# Shaping an antibody Fv against the Rho-binding antiterminator

The target is the Rho-binding antiterminator from Lishizhenia: MKNVSCEMYDVYERLAMHKTPLRMYLKAAAGERVIEGVLVNFRVLEGVEHGYLENGEHFPLIDILRYEELKAE

The starting Fv, with each chain numbered sequentially: VH: QVQLQQSDAELVKPGASVKISCKASGYSFYFSSMHWAKQKPEQGLEWIGYIRPRNGYTKYNEKFKGKATLTADKSSSTAYMQLNSLTSEDSAVYFCKRWFLYHWGQGTTLTVSS VL: DIQMTQSPASLSVSVGETVTITCRASENIDDDLAWYQQKQGKSPQLLVYAADNLADGVPSRFSGSGSGTQYSLKINSLQSEDFGSYYCQHDGFRLYTFGGGTRLEIK

Predicted structure:
């Protein structure tokens, strides 16, 4: 499994710096799963780069297929 | 507790080289780009360049190409900036800065004196 | 290259006054602009990110505004601890240019 490009990582880091709420569509065995939240940190776990949400949930960055920025209500 | 600890002030002669260090703690050094900036007394800040510890990539302000060389040592979580062919114009305070979340080092004063 | 023109270069004001510092970019920077405060002998500290978002712990008398090429930092009811230097910076993916700075002094 490959890590994301440096360019893509910079995009995620910027979204985290700006505390941008996201809807993320992640690869899953039965299609896609949806996670919403703000990326707050990044760590390498066993050679895989993970993004972390404020609630502590985390996942491989490479698993993000696409995302949407959420508007404030 | 993110901390960027820079090396001590330097007094050097024209024509010499110097290597300023920036030791990071309290976060994963691997990810965030480390930026460097120059500030002469009573003057503004100038961006020098950055390094990505992830893969060693550097980008420089054109003004500092050939003057500054940026490196990083992941095993010691330390970024370095080497300044070559020093002149009095290089006398300044130099800062390292973590791009993610805007953490700054305390600054390293460089004095180039004949 | 993107140039950041910051004005005024210096300002002499009294405690309690309202101050506005401006930063003009040579091209659209899409709100990729930060504001910093720097006290004499200290490192800069973030006040505002992404043009109008106040950093954690920064007093509400500070505010950022603007879009496109024109941005401002406003300090309402200036306090004695607000004297020092202020810098804007374009911090987009390609360039990280600082404005020339504004020195804020007690009248």
């Amino acid at each position: 499994m490959k890590n994301v490009s440096c360019e893509m990582y910079d995009v995620y880091e910027r979204l985290a710096m700006h505390k941008t709420p996201l809807r993320m569509y992640l690869k899953a065995a039965a299609g896609e799963r949806v996670i919403e939240g703000v990326l707050v940190n990044f760590r390498v776990l066993e050679g895989v780069e993970h993004g972390y949400l404020e609630n502590g949930e985390h996942f491989p960055l490479i698993d993000i297929l696409r995302y949407e920025e959420l508007k404030a209500e | 507790q993110v901390q960027l600890q820079q090396s001590d002030a330097e007094l050097v002669k024209p024509g010499a080289s110097v290597k300023i260090s920036c030791k990071a703690s309290g976060y994963s050094f691997y990810f965030s780009s480390m930026h460097w900036a120059k500030q002469k007394p009573e003057q503004g800040l100038e961006w020098i360049g950055y390094i990505r510890p992830r893969n060693g990539y550097t980008k420089y302000n054109e003004k500092f190409k050939g003057k500054a060389t940026l490196t990083a040592d992941k095993s010691s979580s330390t970024a370095y900036m080497q300044l070559n062919s020093l002149t009095s114009e290089d006398s300044a305070v130099y800062f390292c800065k973590r791009w993610f979340l805007y953490h700054w080092g305390q600054g390293t004063t460089l004095t180039v004196s004949s | 290259d993107i140039q950041m023109t910051q004005s005024p270069a210096s300002l002499s004001v009294s405690v309690g006054e309202t101050v506005t510092i401006t930063c003009r970019a040579s091209e659209n920077i899409d709100d990729d602009l930060a504001w910093y405060q720097q006290k004499q002998g200290k490192s800069p500290q973030l006040l505002v990110y992404a043009a109008d978002n106040l950093a954690d712990g920064v007093p509400s008398r500070f505010s950022g505004s603007g879009s496109g090429t024109q941005y401002s930092l406003k300090i309402n009811s200036l306090q004695s601890e607000d004297f020092g230097s202020y810098y804007c910076q374009h911090d987009g993916f390609r360039l990280y240019t600082f404005g020339g700075g504004t020195r804020l002094e007690i009248k």

All structures and outcomes here are computed by a structural model, so they are plausible predictions that no measurement has confirmed.

## The VH loops CDR-H1 and CDR-H2

Step 1 makes the swap VH F31I. The starting phenylalanine lies against target Y9, F42, R43, V44 and E49. The swap is computed to be favorable, and this design becomes the incumbent, on which later swaps are made. Isoleucine keeps all those neighbors except R43, which suggests that a smaller aliphatic group fits this partly nonpolar patch well. Distant contacts shift too, and may contribute: VL D30 and D32 gain hydrogen bonds to target R14 and H18, respectively, while VL D56 loses its salt bridge to target K19.

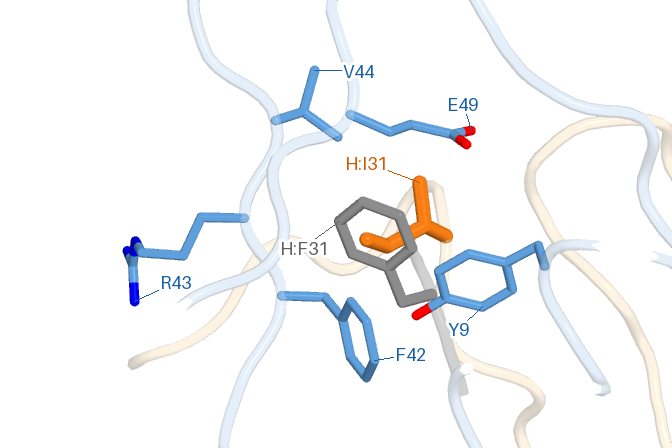
VH F31I, with the old side chain in gray, the new one in orange, and target Y9, F42, R43, V44 and E49 in blue. In every panel, a dashed line is a polar contact in that particular model; the text goes by what most predictions agree on, which may be fewer bonds.

Step 2 tries VH Y27R, where the tyrosine only grazes target R43. Predicted binding is essentially unchanged, and the incumbent stays. The arginine rests against R43, but bringing positive charges together may cancel any benefit of the closer contact.

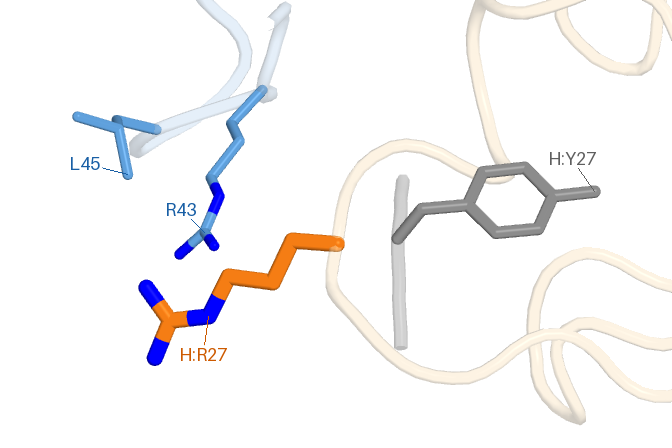
VH Y27R beside target R43 and L45.

Step 3 is VH R54Y. The arginine forms a salt bridge with target E49, hydrogen-bonds to the backbone of target V4 and leans on target C6. The variant is a poorer predicted binder and is set aside. Tyrosine finds other partners on the target, hydrogen-bonding to N3 and the backbone of G47 and lying against V44 and E49. These apparently do not make up for losing the charge pair and the hold on V4.

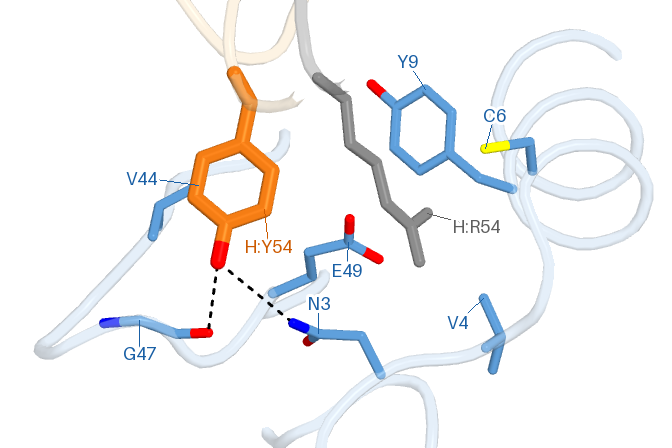
VH R54Y among target N3, V4, C6, Y9, V44, G47 and E49.

## The VL side, near target M17 and H18

Step 4 introduces VL D91F in CDR-L3, where the aspartate makes only glancing contact with target M17. The swap is predicted to stabilize the complex and joins the incumbent. Phenylalanine also just brushes M17, although VH W99 gains contact with target R14. Direct contacts at the swapped position do not explain the gain. It may come from removing a poorly solvated charge or from better support for the neighboring loops.

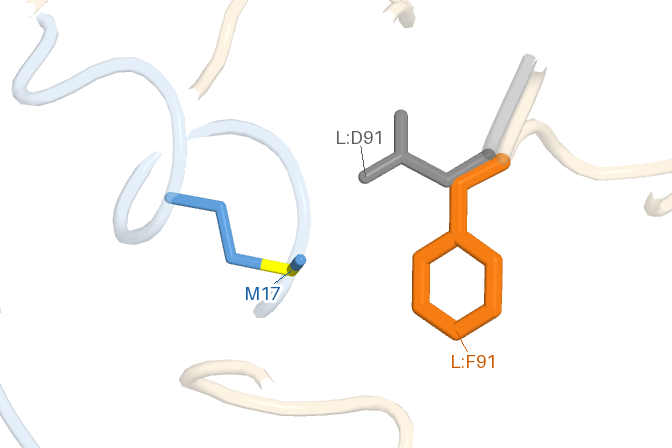
VL D91F near target M17.

In step 5, VL D31S replaces a CDR-L1 aspartate that scarcely reaches target H18. The effect is computed to be about neutral, so the aspartate is retained. Serine is just as loosely associated with H18, and neither side chain seems to contribute much here.

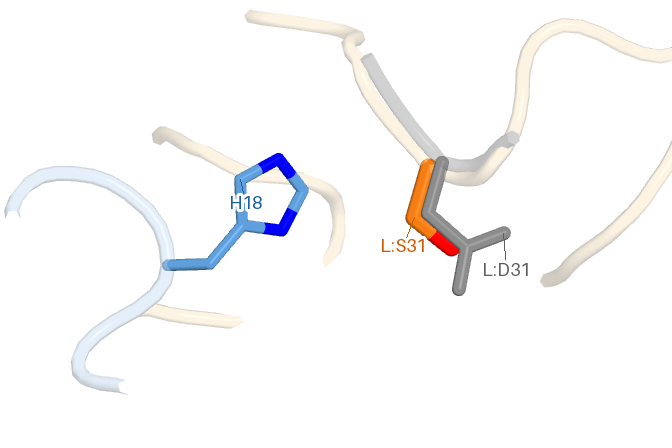
VL D31S near target H18.

## The VH loops and the region around CDR-L2

Step 6 combines VH S28D with VH N55E. The serine touches target V44 and hydrogen-bonds to its backbone, while the asparagine skims target C6. Together the swaps are computed to be unfavorable, and the pair is dropped. VH D28 keeps the serine's contacts and adds target R43, and VH E55 presses against C6. This result alone cannot show which swap carries the cost.

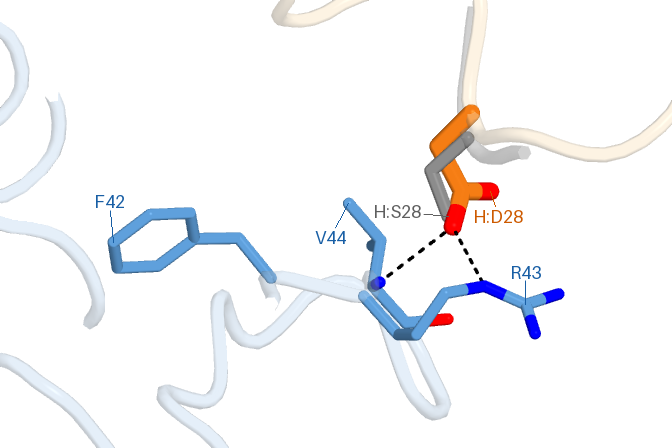
VH S28D with target F42, R43 and V44.

Step 7 makes VH N55E alone, again replacing the asparagine at the fringe of target C6. This variant is a much poorer predicted binder and is discarded. Glutamate again lies against C6, but with no salt bridge to the target. CDR-H2 faces the acidic target residues D10 and E49, so an added negative charge is plausibly repelled. The milder loss in step 6 suggests that VH S28D offsets part of the penalty.

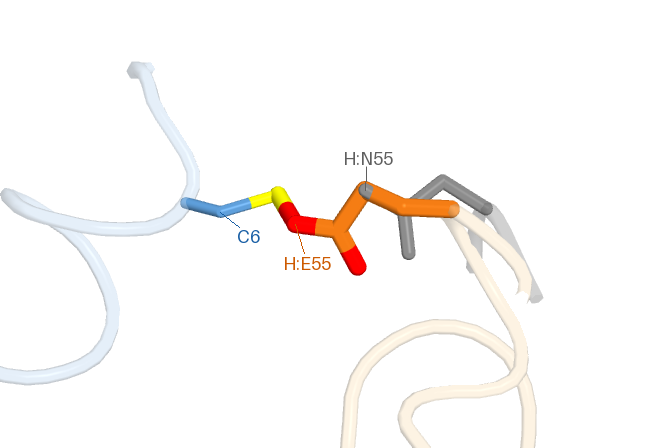
VH N55E beside target C6.

Step 8 pairs VH F100K with VL A50L. The phenylalanine, in CDR-H3, nestles among target E13, A16, M17, N41 and F42, and the alanine, in CDR-L2, touches target H18. The pair is predicted to destabilize the complex greatly, and the incumbent stands. No reliable bound arrangement emerges, so the new contacts are unknown. Burying a lysine in a largely nonpolar site could be costly, and leucine could crowd H18, but the two effects cannot be separated.

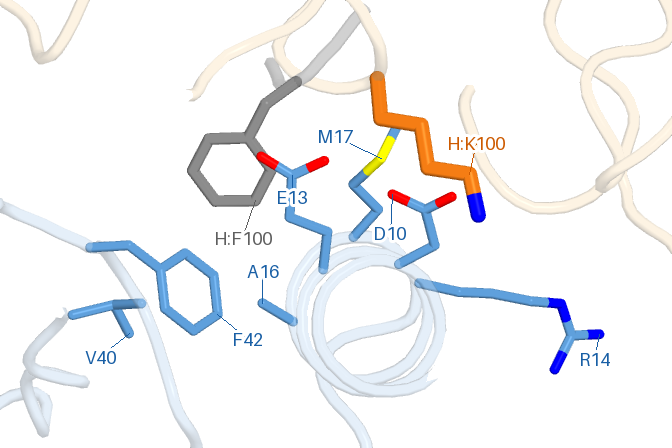
VH F100K laid onto the earlier design's pose, with target D10, E13, R14, A16, M17, V40 and F42.

Step 9 tests VH R54L, replacing the arginine that links target V4, C6 and E49. The swap is computed to be strongly unfavorable and is not kept. Leucine hardly reaches E49, and its side chain can form neither the salt bridge nor the backbone hydrogen bond. Read alongside step 3, this suggests that the site rewards long, polar side chains: tyrosine recovers part of what arginine offers, and leucine very little.

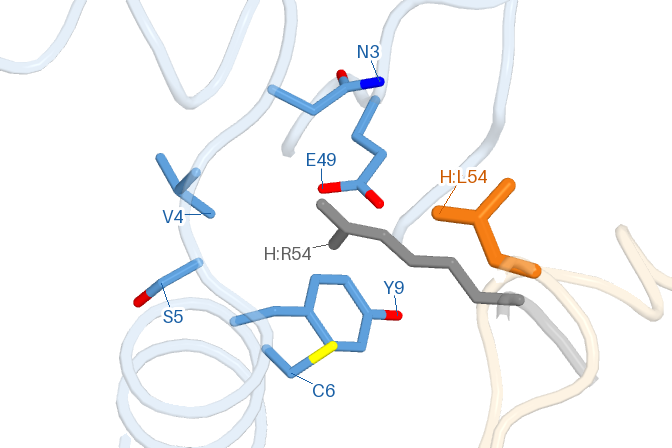
VH R54L among target N3, V4, S5, C6, Y9 and E49.

Step 10 makes VH F100I, at the ring surrounded by target E13, A16, M17, N41 and F42. The result is a far poorer predicted binder, so phenylalanine stays. The model cannot place this variant on the target with confidence. Since isoleucine is also nonpolar, the site probably needs the size and flat shape of the ring as well as its hydrophobicity.

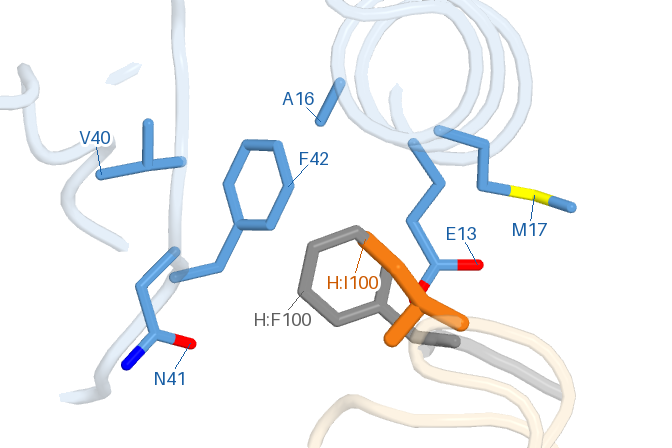
VH F100I with target E13, A16, M17, V40, N41 and F42.

In step 11, VH R52Y replaces a CDR-H2 arginine that rests on target C6 and forms a salt bridge with target D10. It is predicted to destabilize the complex and is left out. Tyrosine touches both residues and hydrogen-bonds to D10. The partners are thus the same, but a neutral hydroxyl seems to complement the carboxylate less well than a positive charge does.

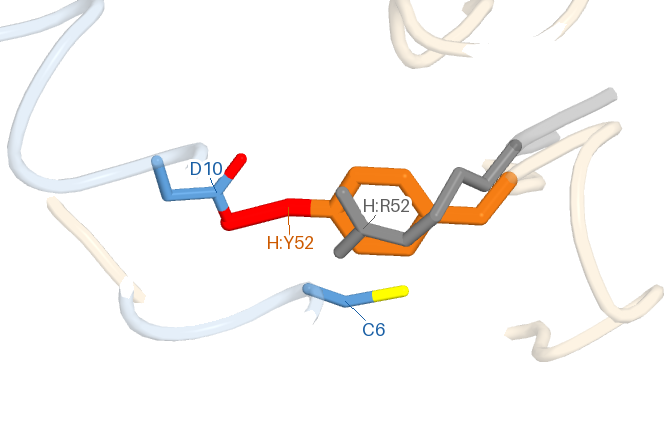
VH R52Y beside target C6 and D10.

Step 12 joins VH S28I to VL Y49D. The serine hydrogen-bonds to the backbone of target V44. The tyrosine, a framework residue just before CDR-L2, lies against target M17 and K19 and hydrogen-bonds to the latter. The combination is computed to be highly unfavorable, and neither swap is adopted. The modelled pose is too uncertain to give contacts. Isoleucine lacks serine's hydroxyl, and aspartate removes an aromatic surface from M17, so either or both could be responsible.

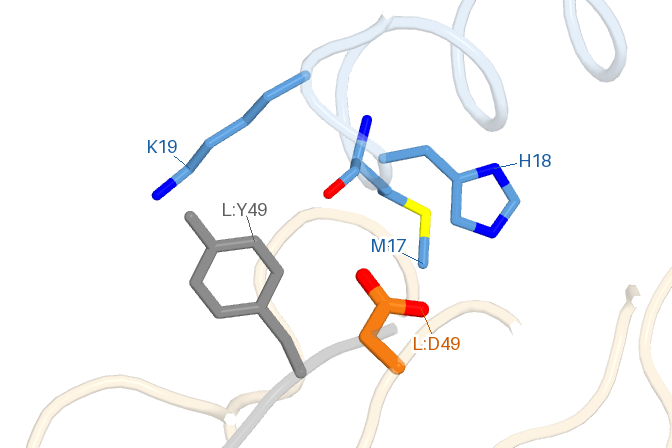
VL Y49D with target M17, H18 and K19.

Step 13 makes VH S28D alone, at the serine that touches target V44 and bonds to its backbone. This design is a better predicted binder and becomes the incumbent. Aspartate preserves both interactions and also lies against target R43. A short acidic side chain likely suits this spot because it can accept a backbone hydrogen bond while sitting next to a positive charge. In step 6, its benefit is masked by VH N55E.

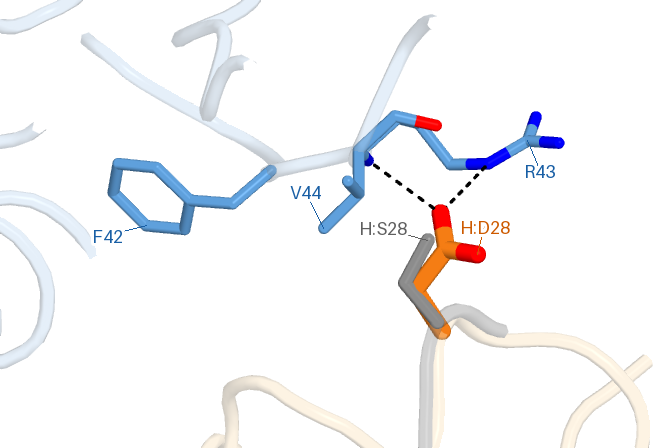
VH S28D beside target F42, R43 and V44.

## Around the target helix bearing E13 and M17

Step 14 is VH W99M, in CDR-H3, where tryptophan spans target E13 and M17. The swap is predicted to destabilize the complex severely, and tryptophan is retained. Methionine keeps M17 but loses E13. Nearby, VL F91 gains contact with M17 as VL Y49 loses it. A narrow, flexible chain probably cannot cover successive turns of the helix as the broad indole ring does.

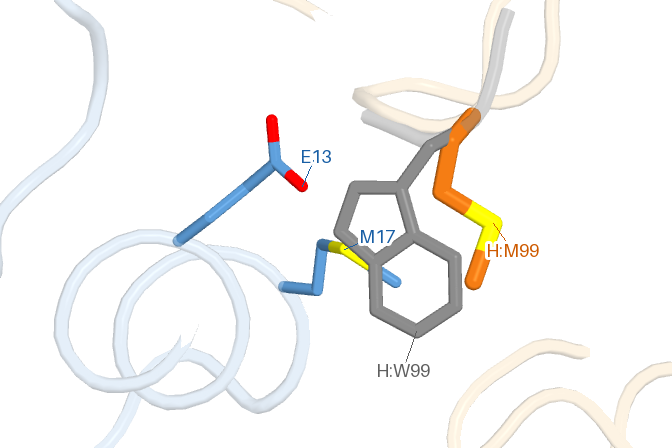
VH W99M with target E13 and M17.

Step 15 tries VH S32H, at a CDR-H1 serine that hydrogen-bonds to target E13. The variant is a poorer predicted binder, leaving the incumbent in place. Histidine keeps that bond, adds another to target Y9 and touches target F42, so the contacts do not account for the loss. One possibility is that crowding or desolvating the larger ring costs more than the new interactions return.

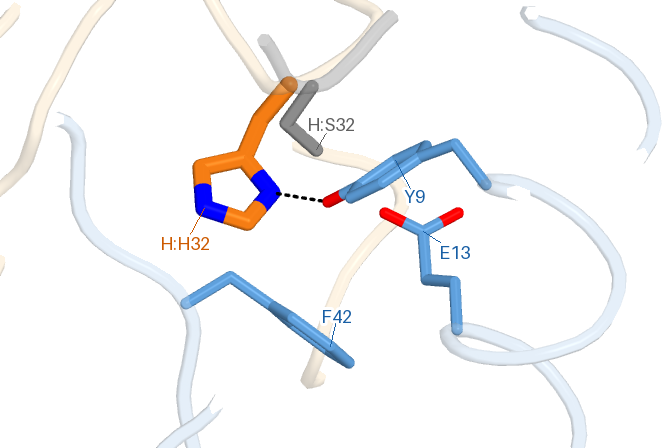
VH S32H among target Y9, E13 and F42.

Step 16 combines VH F100I with VL F93Y. The VH phenylalanine contacts target E13, A16, M17, N41 and F42, while the VL one, in CDR-L3, covers target D10, V11 and R14. The pair is computed to be very unfavorable and is rejected. As in step 10, no dependable pose is found. VH F100I is enough to explain the outcome. VL F93Y does not rescue it, and its own effect remains unknown.

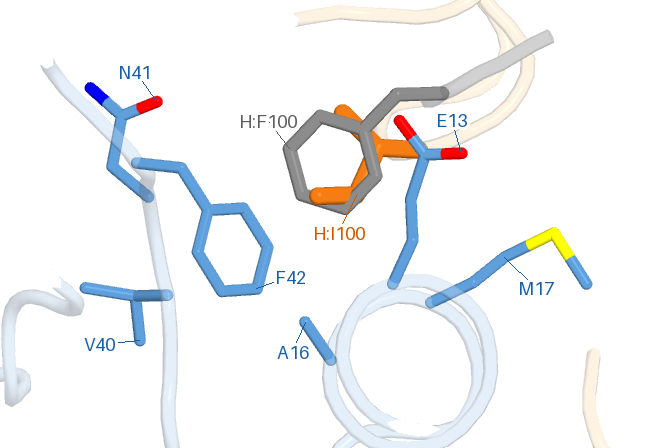
VH F100I shown with target E13, A16, M17, V40, N41 and F42.

Step 17 pairs VH I31L with VL N53V. The isoleucine sits against target Y9, F42, V44 and E49, and the asparagine, in CDR-L2, has no lasting contact with the target. The pair is predicted to stabilize the complex, and both swaps enter the incumbent. Leucine keeps the isoleucine's neighbors and adds target R43, while valine settles against target K19 as VL Y49 lets go of it. VH R54 also gains a hydrogen bond to the backbone of target S5. Better nonpolar fit at either site could explain the gain, so neither swap can be credited alone.

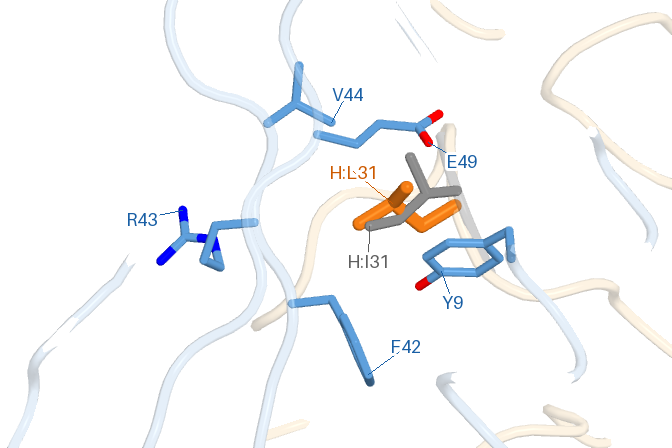
VH I31L among target Y9, F42, R43, V44 and E49.

## The interface as a whole

The best design overall carries VH S28D, VH F31L, VL N53V and VL D91F. It is a far better predicted binder than the start, and its interface is modelled with confidence, including a salt bridge from VH D28 to target R43.

Its sequence is: VH: QVQLQQSDAELVKPGASVKISCKASGYDFYLSSMHWAKQKPEQGLEWIGYIRPRNGYTKYNEKFKGKATLTADKSSSTAYMQLNSLTSEDSAVYFCKRWFLYHWGQGTTLTVSS VL: DIQMTQSPASLSVSVGETVTITCRASENIDDDLAWYQQKQGKSPQLLVYAADVLADGVPSRFSGSGSGTQYSLKINSLQSEDFGSYYCQHFGFRLYTFGGGTRLEIK

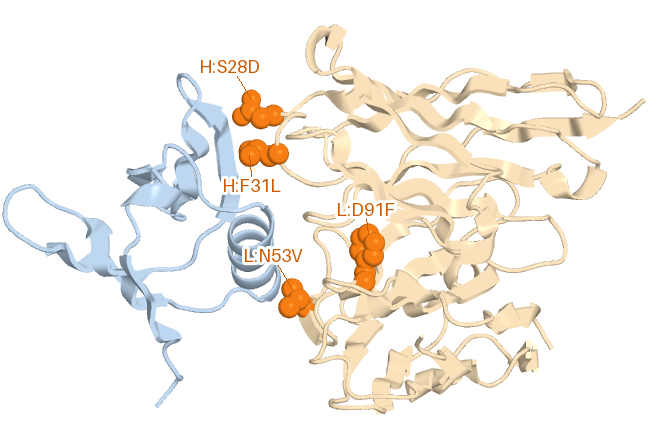
The whole final complex, with the target in pale blue, the binder in pale orange and the side chains that differ from the start as orange spheres.

The predictions favor large aromatic side chains over the target helix at E13 and M17, supplied by VH W99 and F100. They also favor charge complementarity, with arginines at VH 52 and 54 facing target D10 and E49, and an aspartate at VH 28 beside target R43. An aliphatic residue suits VH 31, against target Y9, F42 and V44. A small serine is preferred to histidine at VH 32, and phenylalanine to aspartate at VL 91. In the modelled complex, VL D32 pairs with target R14, while VL Y49 and F93 add aromatic cover along the helix, though no step isolates their contributions.

The same predictions argue against trading the CDR-H3 rings for nonaromatic chains, neutralizing either CDR-H2 arginine, or placing an acid at VH 55. Extra contacts alone are a poor guide: the model favors those that match the local charge and shape while leaving the aromatic core and its flanking salt bridges intact.